# Fitting a helical minibinder to a DUF4440 protein

A lone tryptophan sits in a loop beside a set of strands, where leucines, valines and a phenylalanine mingle with histidines. This is the site on our target, a DUF4440 domain-containing protein from Bacteroidota. Which side chains should a 63-residue minibinder offer it?

Target sequence: MKFLHLLLILSSLISACSDSNTTAESAIFAAMQKQETAWNAGDIHTFMETYWHHDSLLFVGGVGPVYGWQNTLDRYLKTYPDTVAMGKLKFNIIQVNRLSSNHYFVLGNWQLTRAIGNASGHFTLLFEKIDNKWLIVADHSS

Starting binder: MDFKNMSFEEMELYFLQQMLERFEERIKKGGGRRSKDIREDFLYEAQQYYKNVKEYLREKAKQ

Predicted structure:
Amino acid sequence: MKFLHLLLILSSLISACSDSNTTAESAIFAAMQKQETAWNAGDIHTFMETYWHHDSLLFVGGVGPVYGWQNTLDRYLKTYPDTVAMGKLKFNIIQVNRLSSNHYFVLGNWQLTRAIGNASGHFTLLFEKIDNKWLIVADHSS
Amino acid sequence: MDFKNMSFEEMELYFLQQMLERFEERIKKGGGRRSKDIREDFLYEAQQYYKNVKEYLREKAKQ
């Protein structure tokens, strides 16, 4: 039994990328990579494709919640009206936690490199599997 | 918790970790929660995060 645990520890190193968690985590990492790539191409509309396109999408800022995909897009467009304001984005994923088969929590850091001044902050994201796609259904960005 | 020795970034990460822990506990204890309920739990915990940051700033200002 206990040497089986050593083999499972090796599988566990492979399983830190685990088969079931790896499928969901891989999709989540790919979704966030798509966001990063789209932002760095100046394409906020493609960046928004990772967000759940629904009126119940939740975006939480310091002044309270914003509901809906369109309202969230409008907030991004207002805050980042051009590529100078957008800068170059880098995500650093700190933690990815499975909450259930259909929900994951992501904690990370974002950094913008901009000629007008760098910015950075943290985010937490709730991902949900909807129609076999992993989408952001709630976003808290500070 | 001794906020005097924390940088702002250390404080942020601390409270974000607390947010995660409380959120996970609510989801695990809730059993059979609907997706809507999970989003509402996320909103509540995000609001608690902002309250904690405000309290940190008040406590820091007393020093």
């Amino acid at each position: 039994m206990k040497f089986l645990h050593l083999l499972l520890i090796l599988s566990s190193l492979i399983s830190a990328c685990s088969d079931s968690n790896t499928t969901a985590e891989s999709a989540i990492f790919a979704a966030m990579q798509k966001q990063e790539t789209a932002w760095n191409a100046g394409d906020i509309h493609t960046f928004m494709e990772t967000y759940w396109h629904h009126d119940s999408l939740l975006f939480v800022g310091g002044v309270g919640p914003v509901y809906g995909w369109q309202n969230t897009l409008d907030r991004y467009l207002k805050t980042y009206p051009d590529t100078v304001a957008m800068g170059k984005l880098k995500f650093n994923i700190i933690q990815v936690n499975r909450l259930s088969s259909n929900h994951y929590f992501v904690l990370g850091n974002w950094q913008l490199t901009r000629a007008i001044g760098n910015a950075s902050g943290h985010f937490t994201l709730l991902f949900e599997k909807i129609d076999n796609k992993w989408l952001i259904v709630a976003d808290h960005s500070s | 918790m001794d906020f005097k020795n924390m940088s702002f970034e250390e404080m942020e990460l601390y409270f974000l970790q607390q947010m995660l822990e409380r959120f996970e506990e609510r989801i695990k204890k809730g059993g059979g929660r609907r997706s809507k309920d999970i989003r509402e739990d996320f909103l509540y915990e995000a609001q608690q995060y902002y309250k904690n940051v405000k309290e940190y700033l008040r406590e820091k200002a007393k020093q």

All structures and binding outcomes here are computed, not measured. The binder meets the site with two helices, and each round makes replacements in the running best, initially the starting design.

## Round 1: L13Y and S35T

What follows from L13Y in helix 1 and S35T in helix 2? The pair is predicted to weaken binding greatly. L13 rests against target H122, whereas the larger tyrosine only grazes I94. Threonine loses serine's hydrogen bond to target E128, despite keeping a hydroxyl. Either loss could matter, and the starting design stays.

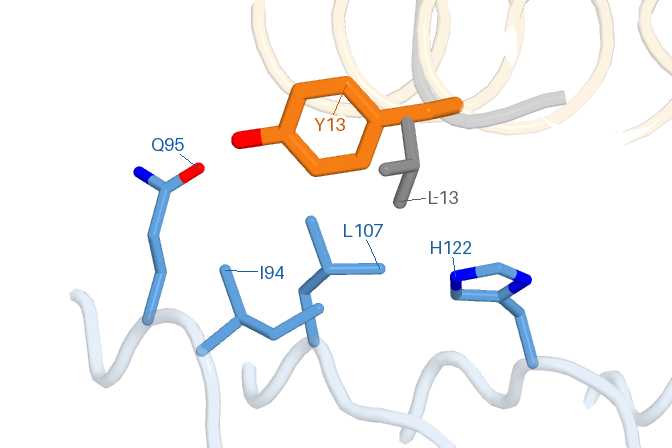
L13Y near target I94, Q95, L107 and H122, with the old side chain gray, the new one orange and target residues blue. Only one of the repeated predictions is pictured each time, with dashes for its possible hydrogen bonds; a bond that most other predictions lack is treated as absent in the text.

## Round 2: E12T

Can helix 1 take the shorter side chain of E12T? Predicted binding weakens sharply. Glutamate hydrogen-bonds to target H122 and S142, while threonine merely brushes T124 and H140, and the binder shifts. Threonine probably lacks the reach to keep those bonds, so E12 remains.

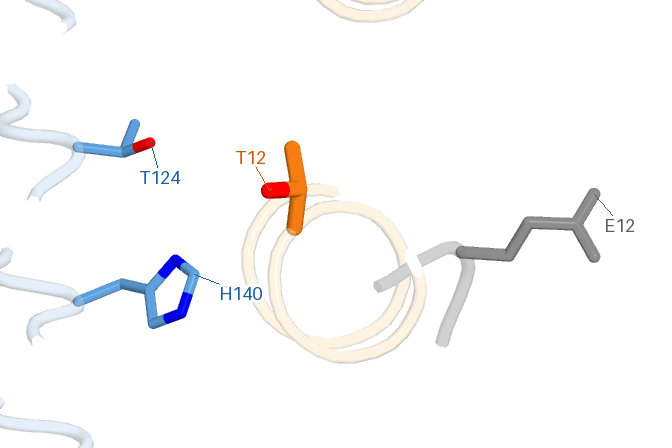
E12T near target T124 and H140, with the old binder overlaid on the new pose.

## Round 3: E9Q and Y49K

What about E9Q in helix 1 with Y49K in helix 2? Binding is predicted to become far weaker, and both are dropped. Beforehand, E9 skims target H122 and Y49 lies against target H140. The variant cannot be placed reliably, so its contacts offer no explanation.

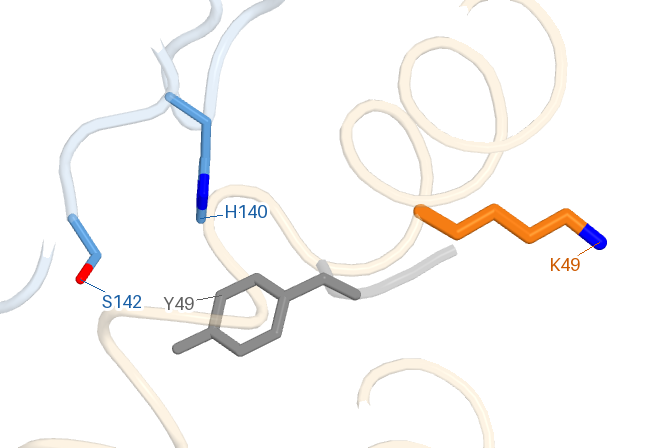
Y49K near target H140 and S142, with the variant overlaid on the earlier pose.

## Round 4: F42L

Is one hydrophobic residue as good as another in F42L, on helix 2? This replacement is predicted to weaken binding severely. The phenylalanine ring contacts target F105, T124, L126, A138, D139 and H140, spanning neighbouring strands. With leucine, the binder's placement is uncertain. A smaller, branched side chain probably cannot cover that patch, and F42 stays.

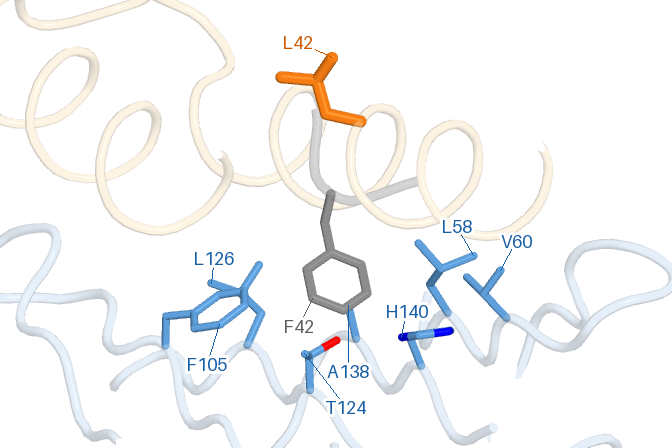
F42L overlaid on the earlier pose, among target residues including F105, T124, L126 and A138.

## Round 5: Y50Q

How does helix 2 fare when Y50Q trades a ring for an amide? The change is predicted to strengthen binding, and it joins the running best. Tyrosine lies against target G61, G62 and H140, hydrogen-bonding to H140 and the G62 backbone. Glutamine instead bonds to the G61 backbone. The contacts alone do not explain the gain, though a slimmer, flexible side chain may settle more easily beside these glycines.

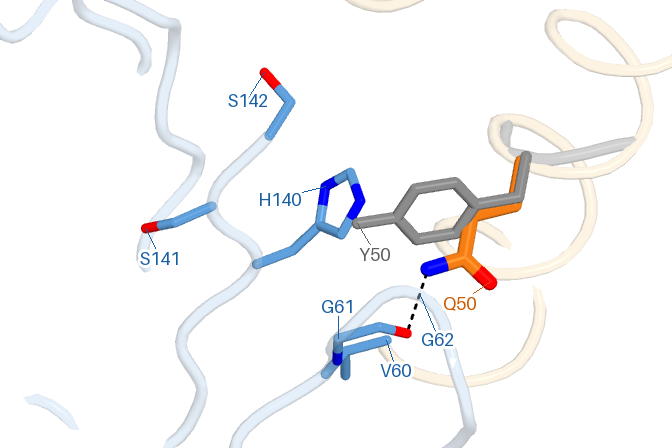
Y50Q beside target G61, G62 and H140.

## Round 6: F42H and L43W

What happens with two neighbouring replacements in helix 2, F42H and L43W? Together they are predicted to weaken binding greatly, and neither is kept. F42 covers its broad patch and L43 nestles against target L58, V60 and P65, but the variant has no dependable placement. Histidine's polarity or tryptophan's bulk could be responsible.

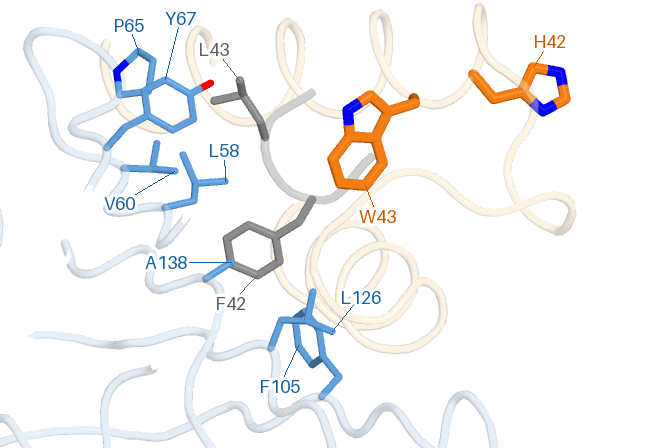
F42H and L43W overlaid on the earlier pose, near target L58, V60, P65, F105 and L126.

## Round 7: A46R and Q50F

Does helix 2 have room for A46R and Q50F? Modelled binding weakens substantially, so the running best stands. Arginine touches target V60 as well as alanine's partner H140. Phenylalanine also meets H140 but cannot make glutamine's bond to G61. Meanwhile, binder L43 loses target V60 and P65, suggesting that the added bulk disturbs nearby packing.

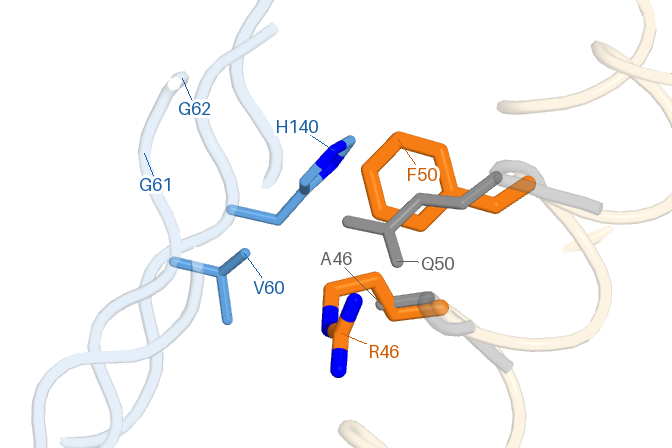
A46R and Q50F near target V60, G61, G62 and H140.

## Round 8: Q17R

What does a positive charge bring to helix 1 through Q17R? Predicted binding is essentially unchanged. Both glutamine and arginine hydrogen-bond to target Q95, so either long polar side chain seems adequate. Q17 stays.

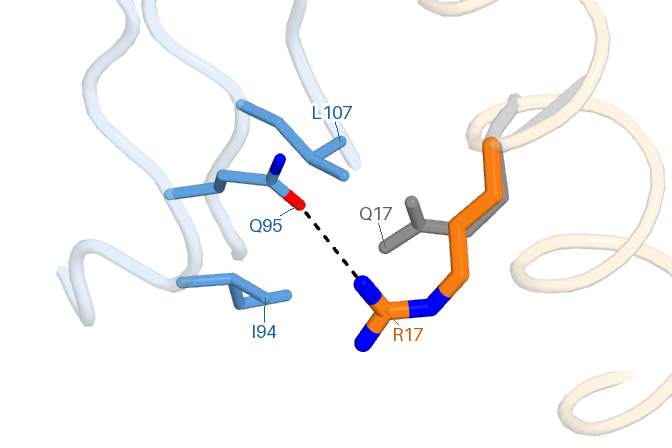
Q17R near target I94, Q95 and L107.

## Round 9: L20V

And if L20V shortens a side chain one turn along? Binding is expected to stay about the same, and the replacement is not adopted. Leucine contacts target Q95, N97 and F105, while valine contacts F105 and L107. Binder E24 gains packing against target N97 as binder Q17 loses its hydrogen bond, changes that may offset each other.

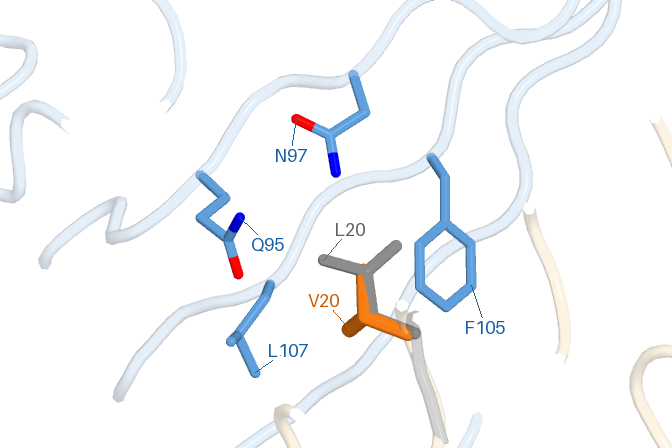
L20V among target Q95, N97, F105 and L107.

## Round 10: S35H and I38F

How do two new rings, S35H and I38F, suit helix 2? They are predicted to weaken binding markedly and are discarded. Serine bonds to target E128, and isoleucine sits against H103 and L126. Neither ring finds a lasting contact, and the binder shifts. One or both may be too bulky here.

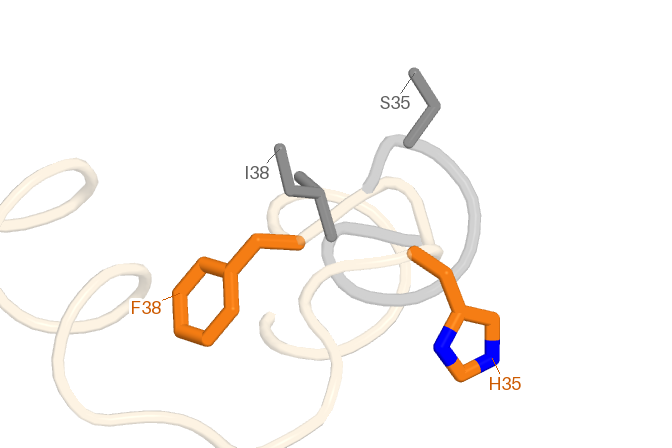
I38F and S35H, with the old binder overlaid on the new pose and no target residue near enough to draw.

## Round 11: I38R

Would a flexible side chain serve there, with I38R alone? Predicted binding weakens greatly, so I38 remains. Arginine touches target H103 and adds a hydrogen bond to it, but gives up L126. Binder Q17 also loses its bond to target Q95. The new polar contact apparently cannot replace isoleucine's hydrophobic fit.

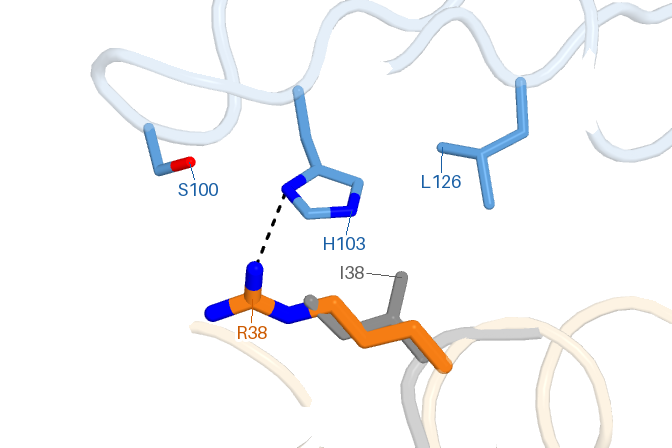
I38R near target S100, H103 and L126.

## Round 12: M19L and Q50Y

What if M19L in helix 1 accompanies a return to tyrosine, Q50Y? The combination is predicted to weaken binding and is set aside. Binder position 19 exchanges target T124 for F105. Tyrosine recovers its old contacts and adds a bond to the target S141 backbone, but the G61 bond goes. This agrees with the earlier preference for glutamine, though leucine's share is unclear.

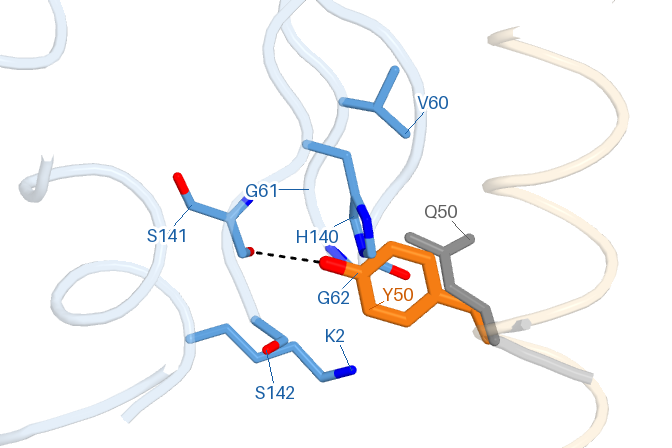
Q50Y beside target G61, G62, H140 and S141.

## Round 13: E9Y and F42M

What comes of adding a ring with E9Y while removing one with F42M? The prediction is much weaker binding, and neither carries forward. Tyrosine leans on target H122, as glutamate does in the running best. Methionine keeps only T124 and A138 from phenylalanine's target patch. That shrunken footprint is the likelier cause, although the pair cannot be separated.

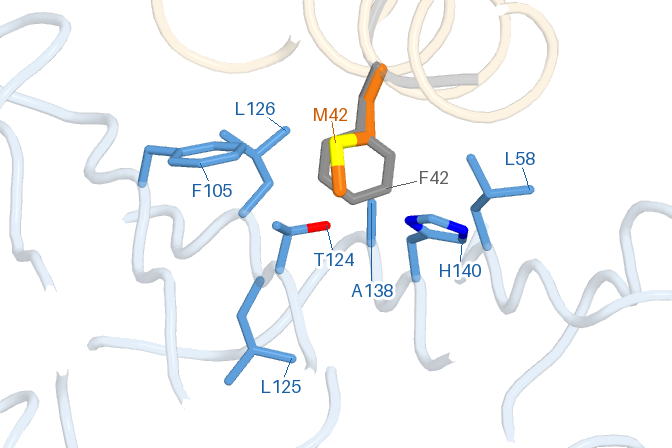
F42M among target residues including F105, T124, L126, A138 and H140.

## Round 14: L20Y and F23I

Can helix 1 move its ring back a turn, through L20Y and F23I? This pair is predicted to strengthen binding, and both enter the running best. Tyrosine keeps leucine's contacts with target N97 and F105 and exchanges Q95 for L99. Isoleucine keeps target L99 and F105 but releases L126. Elsewhere, binder L16 gains target T124, while binder E24 loses its bond to N97. The larger and smaller side chains may complement each other, and neither earns the credit alone.

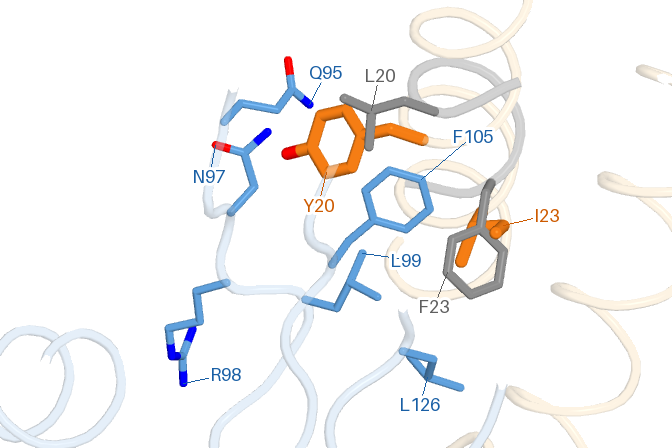
L20Y and F23I near target N97, L99, F105 and L126.

## Round 15: I38H

How does this design respond to I38H in helix 2? Binding is predicted to weaken, so isoleucine is retained. Histidine keeps target H103 but loses L126, and the salt bridge from binder R39 to target E128 disappears. Every replacement tried at binder position 38 loses L126, suggesting that this hydrophobic contact matters.

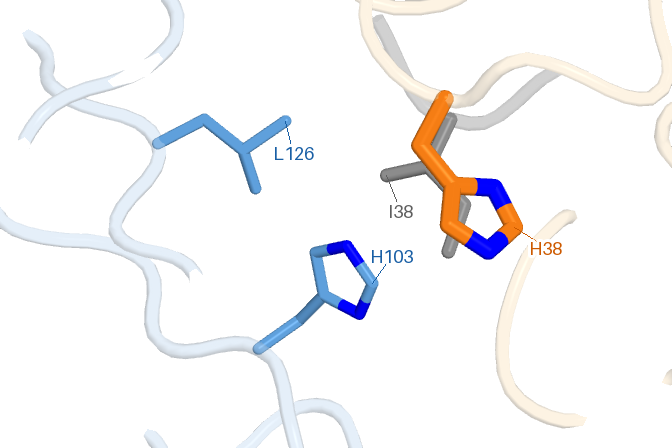
I38H beside target H103 and L126.

## Round 16: E12Q

What happens when E12Q removes a charge from helix 1? Predicted binding barely moves, and E12 stays. Glutamine preserves the hydrogen bond to target H122, though not the packing against it. Set beside the threonine result, this suggests that reach and hydrogen bonding matter more than charge.

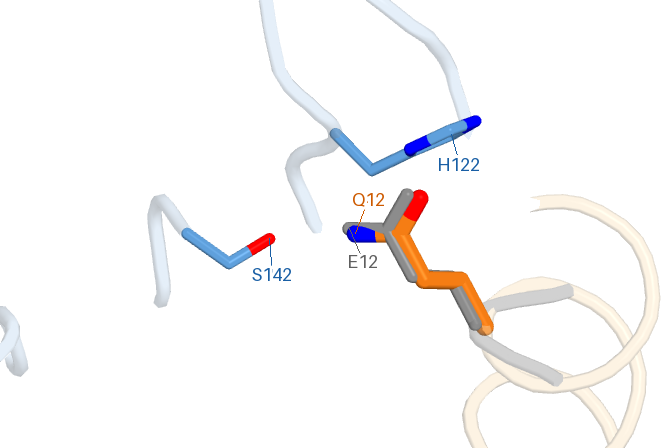
E12Q near target H122 and S142.

## Round 17: E9S

Does trimming a side chain in helix 1 with E9S make a difference? Binding is predicted to hold about steady, and the running best is unchanged. Glutamate only grazes target H122 and serine makes no persistent contact, so there seems little to lose.

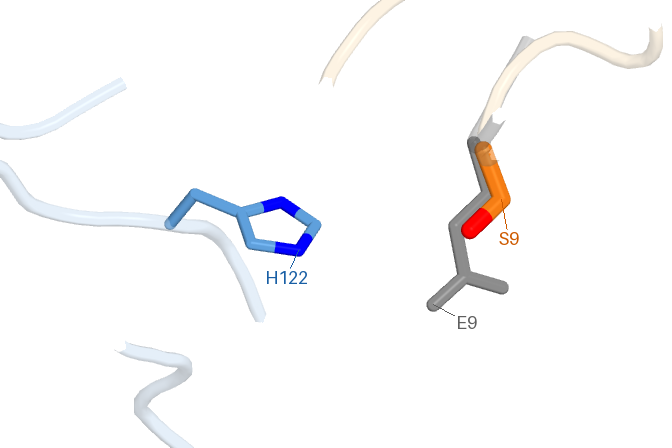
E9S near target H122.

## What the target asks of a binder

The overall best design carries L20Y, F23I and Y50Q, and is predicted to bind far more strongly than the start.

Final binder: MDFKNMSFEEMELYFLQQMYERIEERIKKGGGRRSKDIREDFLYEAQQYQKNVKEYLREKAKQ

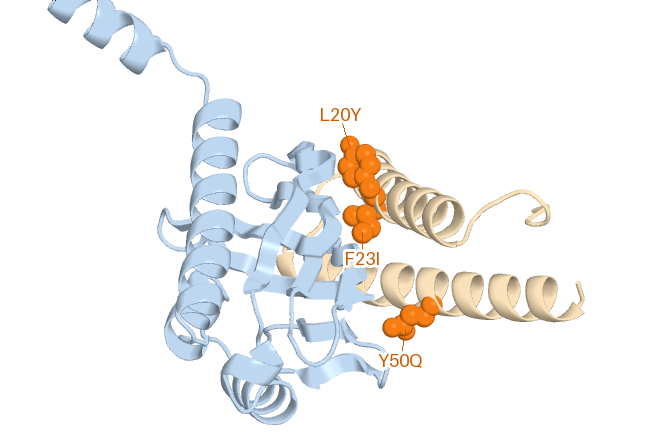
The final complex, with the target pale blue, the binder pale orange and the side chains changed by L20Y, F23I and Y50Q as orange spheres.

On binder helix 2, the predictions favor phenylalanine at 42, spread across the target's strands, and compact, hydrophobic isoleucine at 38, against target H103 and L126. At 50 they prefer glutamine, bonded to the target G61 backbone, over tyrosine. Binder R39, never replaced, lies against the tryptophan, target W52, and pairs with E128. Binder S35, L43, A46 and Y49 seem worth keeping, although each is changed only alongside another residue.

On helix 1, the predictions favor a long hydrogen-bonding side chain at 12, either glutamate or glutamine, and the pairing of Y20 with I23 over target L99 and F105. Binder L13, L16 and M19 supply further hydrophobic packing, while position 9 tolerates serine and 17 tolerates arginine.

The predictions argue against shortening binder position 12 to threonine, giving up phenylalanine at 42, or putting a polar side chain at 38. Added bulk along the contact face of helix 2 also looks unfavorable, even when it brings a new contact.